Researcher: The target is monooxygenase CPUR_05417 from Claviceps, possibly just one domain of it.

Target sequence: MSPPAEIQADTLKRFIAGWGGWTMESFFATLSDDFTQKPLPLSCGEPARGREQLYPLLSSLMTMMTNFKLTIHNTIHDPSNKAAVVYAVADGDTPFGPYHNEQAVFIWFNSKGDKVDRIEELFDTAFMAEFKPKFKKWALENPGAAAGRPPPANTST

Starting minibinder: QEEIDLDNATDEELDRLMVEQIKDMEKQVKESGDYNSPESKRILNEIYFYYYALKIFGTSKVKLQ

Folding the sequences together gives this model.
Amino acid sequence: MSPPAEIQADTLKRFIAGWGGWTMESFFATLSDDFTQKPLPLSCGEPARGREQLYPLLSSLMTMMTNFKLTIHNTIHDPSNKAAVVYAVADGDTPFGPYHNEQAVFIWFNSKGDKVDRIEELFDTAFMAEFKPKFKKWALENPGAAAGRPPPANTST
Amino acid sequence: QEEIDLDNATDEELDRLMVEQIKDMEKQVKESGDYNSPESKRILNEIYFYYYALKIFGTSKVKLQ
């Protein structure tokens, strides 16, 4: 059996690859059953979210955002604390403008190190402050398009 | 139906309008009488997307029920 640090490093590599793969299946592949995600900064005041709360959001975002590109700038792994931090830029195209989120993602592994239990994502708030109104305006201007989107599913093709 | 200039709407006005859109979608599902139909599931997914976007991107004071 590999040491816990090597198992964690493999899990981290697979998590990053799954995130960059930009499908529901690839993103959730390395996540534990009790996985939670919490948006940062803390001042946004949002609680941690479980898989069922995230699933419809990510499914809709993955439908709307095309040409997704994840660029990793730094990775720091702290094996003794079963934790890592990834500094990355996520780019993509949406119907309401280009997406560009420079972010830090804090990651915690499960006790075995073979799954990700928890993440906390620091979003680029300056970008989001401009991007969110564009999304909201687009959604209000295109109610038929929003209502007509396919439901999320593992089997969608 | 209120006509608002979306290009000049405040973020609070946009949030209010999105809540109104969500309620309209909930009414459509309720009037269909079948929460499990493909059309209702599609609408419910859009409701959850708007709700989640309001919780992350809008004000935390907006309630959906």

Modeller: Structures and outcomes alike are computed predictions, with nothing measured in a lab.

Researcher: What do L14F, L17M, Y52L and A53L do to the binder?

Modeller: The variant is predicted to bind far more weakly than the starting design. The original residues touch the target's Pro133, Lys136, Lys137, Leu140, Leu57 and Phe135. Larger side chains at binder positions 14 and 53 may crowd that fit, but the variant has no reliable placement to inspect.

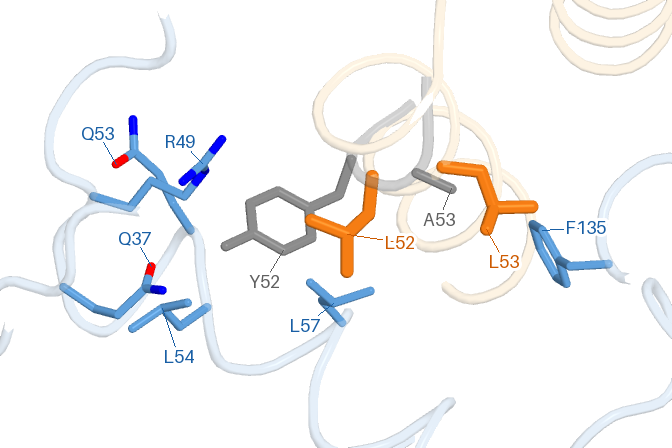
Y52L and A53L overlaid on the earlier pose near target Leu57 and Phe135, with old side chains gray, new ones orange and target residues blue. Dashes in these pictures mark polar contacts in a single prediction; a bond that most other predictions lack is treated as absent in the text.

Researcher: How about E26K with Y52N?

Modeller: It comes out ahead in the prediction and becomes the current lead. Binder position 26, in the first helix, makes no lasting target contact either way. In the second helix, Asn52 keeps tyrosine's contact with target Leu57 and adds Pro56. A smaller residue may settle there more easily, though neither substitution is isolated.

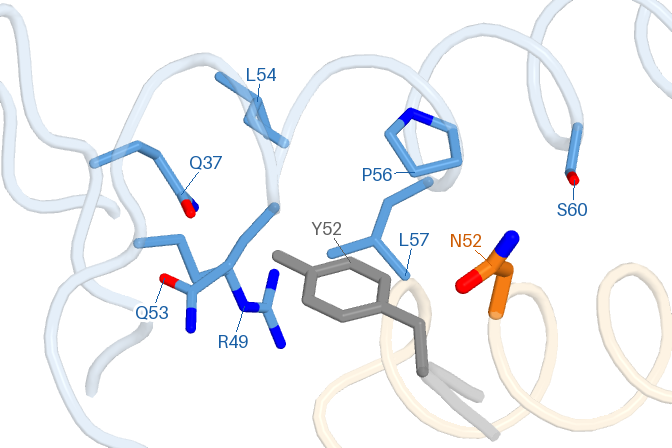
Y52N beside target Pro56 and Leu57.

Researcher: And D15E, L17S, Y50D and F57Y?

Modeller: That is a much poorer predicted binder than the current lead, and it cannot be placed with confidence. In the lead, the binder's Tyr50 lies against target Ala139, and its loop residue Phe57 sits among target Leu61, Met128, Phe131 and Phe135. Adding polarity at such greasy sites is plausibly costly.

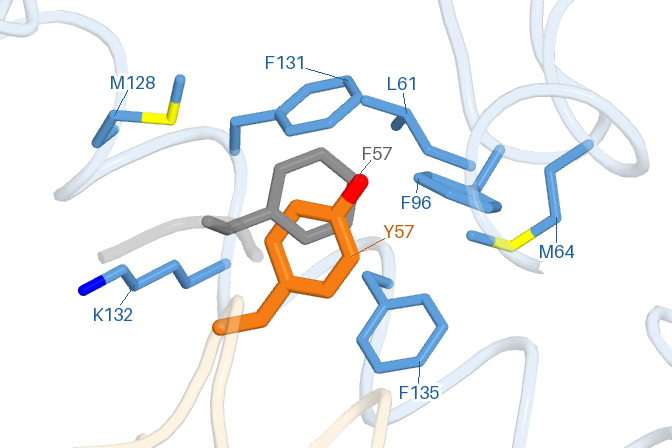
F57Y among target Leu61, Met128, Phe131 and Phe135.

Researcher: What happens with L17I and Y48T?

Modeller: The pair scores above the current lead and replaces it. The binder's Ile17 keeps leucine's hydrophobic contact with target Leu140, while Thr48 touches target Leu57 as well as Pro56. Binder Tyr50 trades a hydrogen bond to target Ala139 for packing against Leu140, suggesting that the second helix settles a little differently.

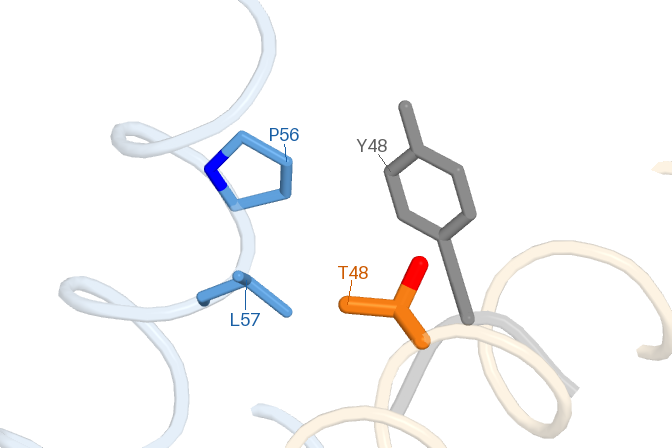
Y48T next to target Pro56 and Leu57.

Researcher: What about L6Q and F57W?

Modeller: This variant falls behind in the prediction. The binder's Leu6, in the opening loop, rests on target Lys137, Leu140 and Glu141, whereas polar glutamine only grazes Lys137. Binder Trp57 keeps phenylalanine's neighbours and adds target Phe96, but the pose moves. Lost hydrophobic cover or an oversized ring could be responsible.

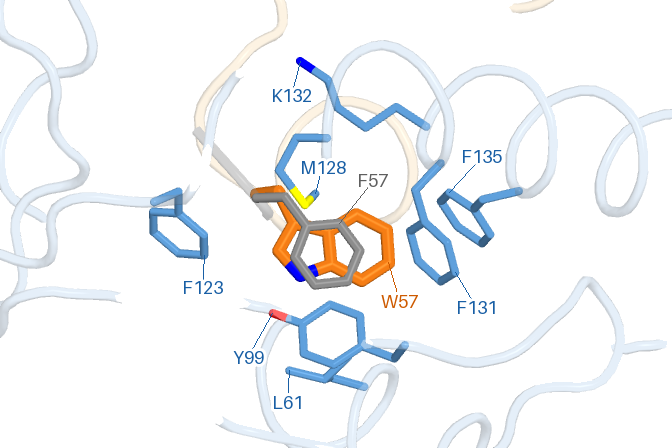
F57W among target Tyr99, Phe123, Phe131 and Phe135.

Researcher: Suppose the substitutions are L6V, N45H, E46Y and S60G.

Modeller: Predicted binding is much weaker. The binder's shorter Val6 reaches only target Lys137, and Tyr46 loses glutamate's hydrogen bond to the target's Gly144 backbone. Binder His45 gains a hydrogen bond to target Ala147, while Gly60 has no stable contact. The binder also shifts, so the cause is hard to assign.

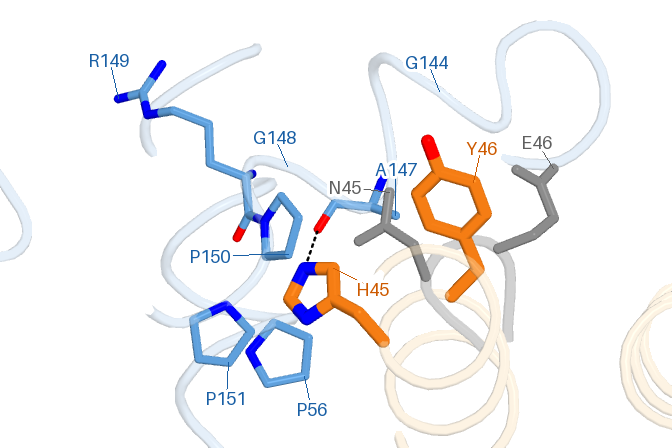
E46Y and N45H near target Pro56, Gly144 and Ala147.

Researcher: How do R42K, N45R, F49V and N52A fare?

Modeller: They score far above the current lead, and this variant takes over. All four lie in the binder's second helix. Lys42 brushes target Ala147, and Arg45 hydrogen-bonds to that residue's backbone. Val49 gives up phenylalanine's contacts with target Met64, Phe135 and Trp138, resting on Ala146 and Ala147. Ala52 sheds asparagine's hydrogen bonds but still touches target Leu57 and Phe135.

Meanwhile, binder Ile56 gains target Leu58 and Leu61. Less bulk may let the helix and following loop seat better, though no single substitution can take the credit.

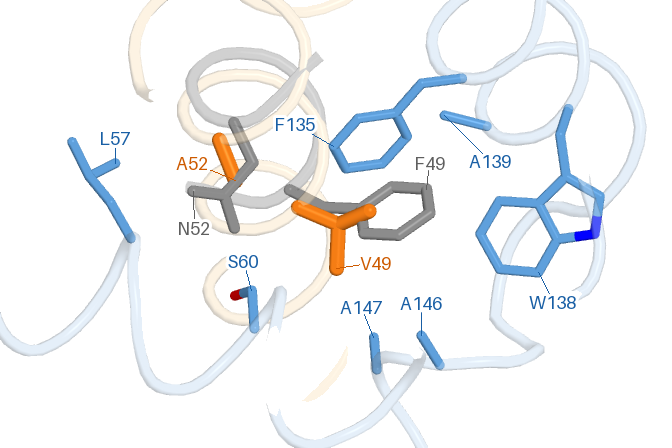
F49V and N52A near target Leu57, Phe135, Ala146 and Ala147.

Researcher: What do S60I and K61R change?

Modeller: The prediction is about level, so the current lead stays. In the binder's tail, Ile60 packs against target Cys44, where serine only skimmed Lys132. Arg61 loses lysine's faint contact with target Ser43. These peripheral changes bring no net benefit.

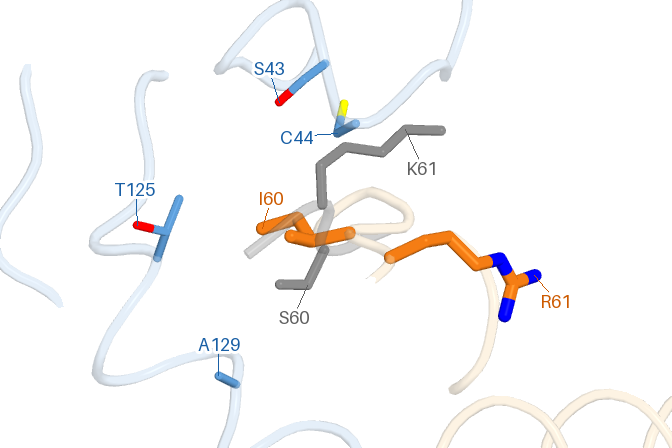
S60I and K61R near target Ser43 and Cys44.

Researcher: And I17K, E46F, F57L and T59V?

Modeller: The variant comes out far behind in the prediction. The binder's Leu57 keeps only target Met128 and Lys132, losing phenylalanine's aromatic partners, including Phe123, Phe131 and Phe135. Binder Phe46 and Val59 lose hydrogen bonds to the backbones of target Gly144 and Cys44, and Lys17 puts a charge beside target Leu140. An underfilled pocket is a likely contributor.

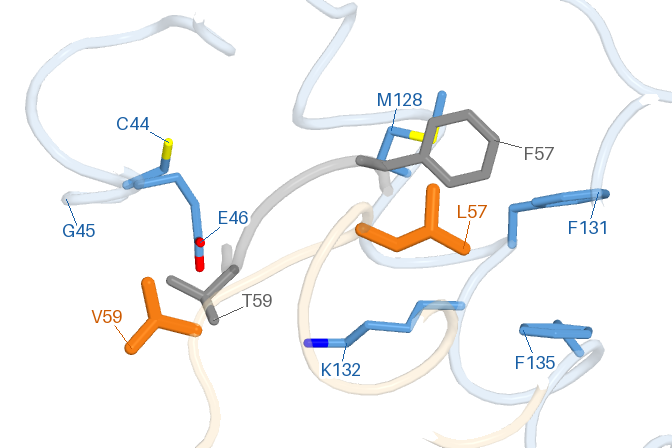
F57L and T59V near target Cys44, Met128 and Lys132.

Researcher: What about D7Y, Y51F, L54F and K55R?

Modeller: Together they make a far poorer predicted binder. The binder's Tyr7 loses aspartate's salt bridge to target Lys137, and Phe51 loses a faint touch on target Leu57. Binder Phe54 presses on target Phe135 and Leu140, while Arg55 keeps the salt bridge to target Glu46 but approaches the like-charged Arg49. The pose shifts, perhaps to accommodate the ring at 54.

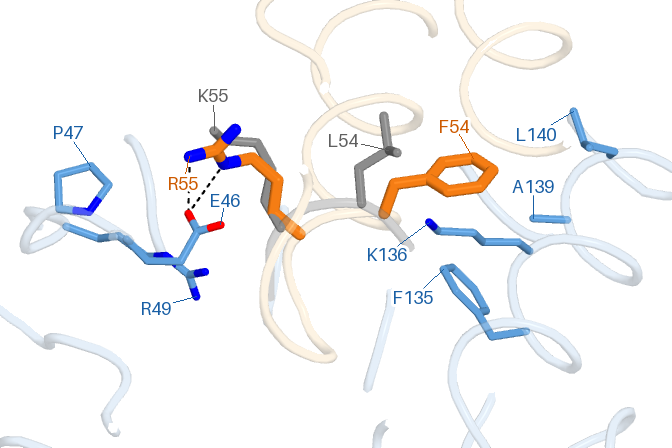
K55R and L54F near target Glu46, Arg49, Phe135 and Leu140.

Researcher: How does the binder take K42R, T48Y, A52Y and A53V?

Modeller: It is predicted to bind much more weakly. Its Arg42 has no lasting contact, and Tyr48 and Val53 keep their predecessors' partners. Tyr52 adds target Leu61, but binder Ile56 loses both Leu58 and Leu61. This suggests that bulk replacing the two alanines props the loop away from the target.

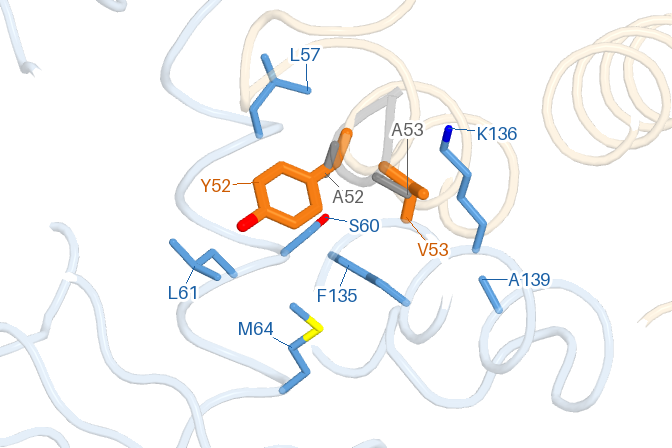
A52Y and A53V near target Leu57, Leu61 and Phe135.

Researcher: And L44R with T48W?

Modeller: It scores about even with the current lead, which is kept. Binder position 44 has no regular target partner before or after. Trp48 adds target Leu57 to threonine's contact with Pro56, so there seems to be room for a large ring.

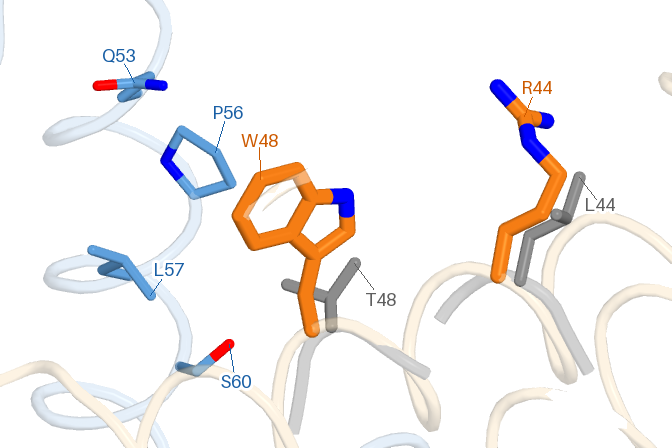
T48W and L44R, with target Pro56 and Leu57.

Researcher: What if T48W is paired with E46I?

Modeller: The prediction is essentially unchanged, as is the current lead. The binder's Trp48 again covers target Pro56 and Leu57. Its Ile46 keeps target Pro143 and exchanges the Gly144 hydrogen bond for packing on Ala147, so that bond appears dispensable here.

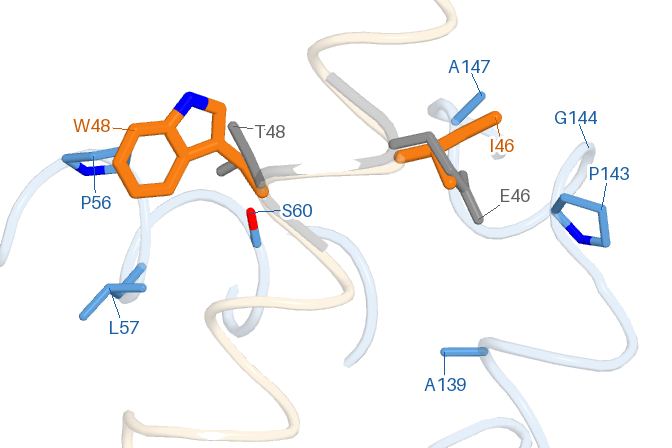
E46I and T48W near target Pro56, Leu57, Pro143 and Ala147.

Researcher: What comes of L6F, L54E, T59N and S60W?

Modeller: The variant scores far below the current lead. The binder's Phe6 keeps leucine's partners, Glu54 remains marginal, and Asn59 loses the hydrogen bond to target Cys44. Binder Trp60 gains broad packing, including target Leu40, Phe123 and Met128. The contacts do not explain so large a drop.

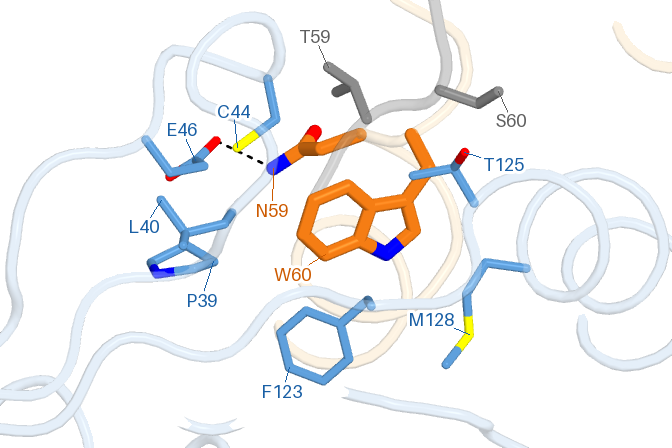
S60W and T59N near target Leu40, Cys44, Phe123 and Met128.

Researcher: How about V19A, E46Y, T48Y and A52N?

Modeller: That combination lands far behind in the prediction. Binder position 19 stays clear of the target, and Tyr48 still touches target Pro56. Binder Tyr46 hydrogen-bonds to target Ala139 instead of Gly144, and Asn52 loses alanine's contact with target Phe135. The pose moves and binder Tyr50 leaves target Leu140, possibly because the second helix is bulkier.

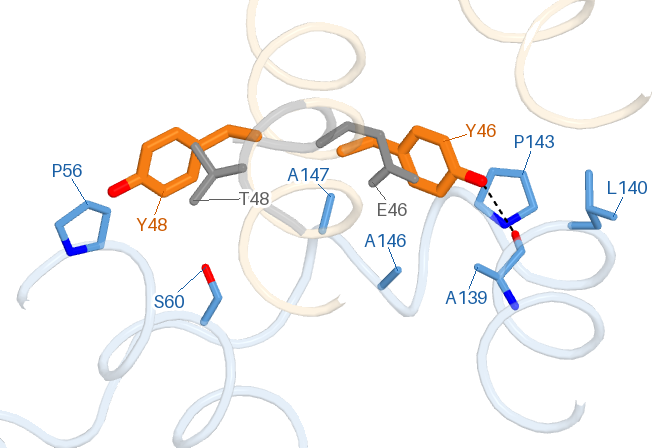
E46Y and T48Y near target Pro56, Ala139 and Pro143.

Researcher: And T48W with K55R?

Modeller: Predicted binding is about the same, and the current lead holds. The binder's Trp48 adds target Leu57 and a backbone hydrogen bond to Ser60. Its Arg55 preserves lysine's salt bridge to target Glu46 and backbone hydrogen bond to Arg49, so either positive residue seems to serve.

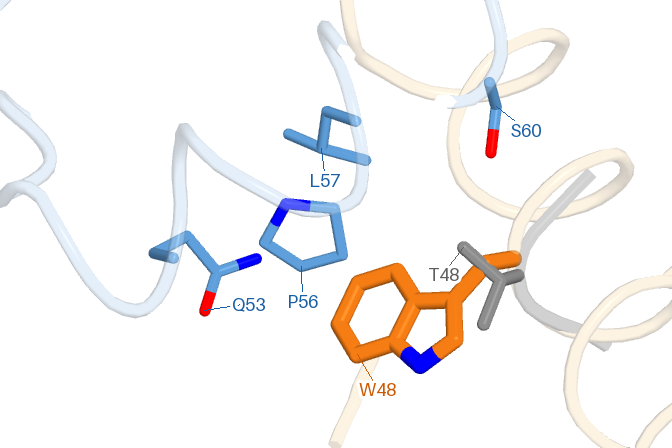
T48W beside target Pro56, Leu57 and Ser60.

Researcher: What do D15E and L54Y do?

Modeller: They give a much poorer predicted binder. The binder's Glu15 retains the salt bridge to target Lys136, and Tyr54, like leucine, only grazes that residue. The contacts offer no explanation.

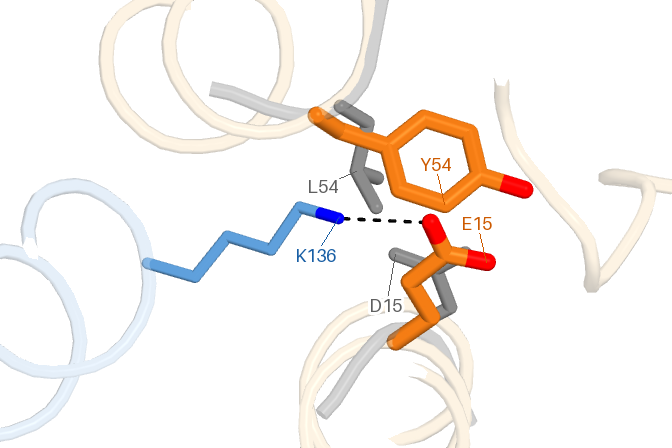
D15E and L54Y beside target Lys136.

Researcher: Which design is best overall?

Modeller: The current lead, which is predicted to bind far more tightly than the start and has a confidently modelled interface. It carries L17I, E26K, R42K, N45R, Y48T, F49V and Y52A.

Final sequence: QEEIDLDNATDEELDRIMVEQIKDMKKQVKESGDYNSPESKKILREITVYYAALKIFGTSKVKLQ

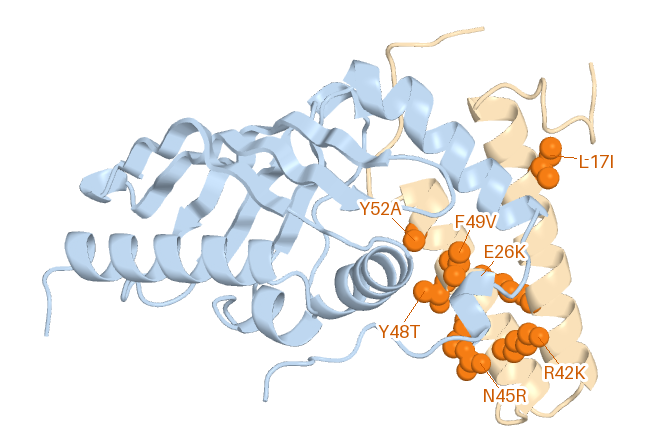
The final complex, with the target pale blue, the binder pale orange and side chains that differ from the start as orange spheres.

Researcher: What does this target want from a binder?

Modeller: The predictions favor the binder's Phe57 in the hydrophobic pocket around target Phe123, Phe131 and Phe135, with Ile56 against the target's Leu57, Leu58 and Leu61. They favor small residues at binder positions 49, 52 and 53, and Arg45 reaching the target's Ala147 backbone. Binder Leu6, Ile17, Met18 and Tyr50 cover target Leu140. For charge, binder Asp7 pairs with target Lys137, Asp11 and Asp15 with Lys136, and a positive residue at 55 with Glu46.

Binder position 48 tolerates threonine or tryptophan. Variants that replace Phe57 or Leu54, enlarge Ala52 or Ala53, or put an aromatic ring at 46 all fall behind in the prediction. Those changes are best avoided, although each comes with other substitutions that may share the blame.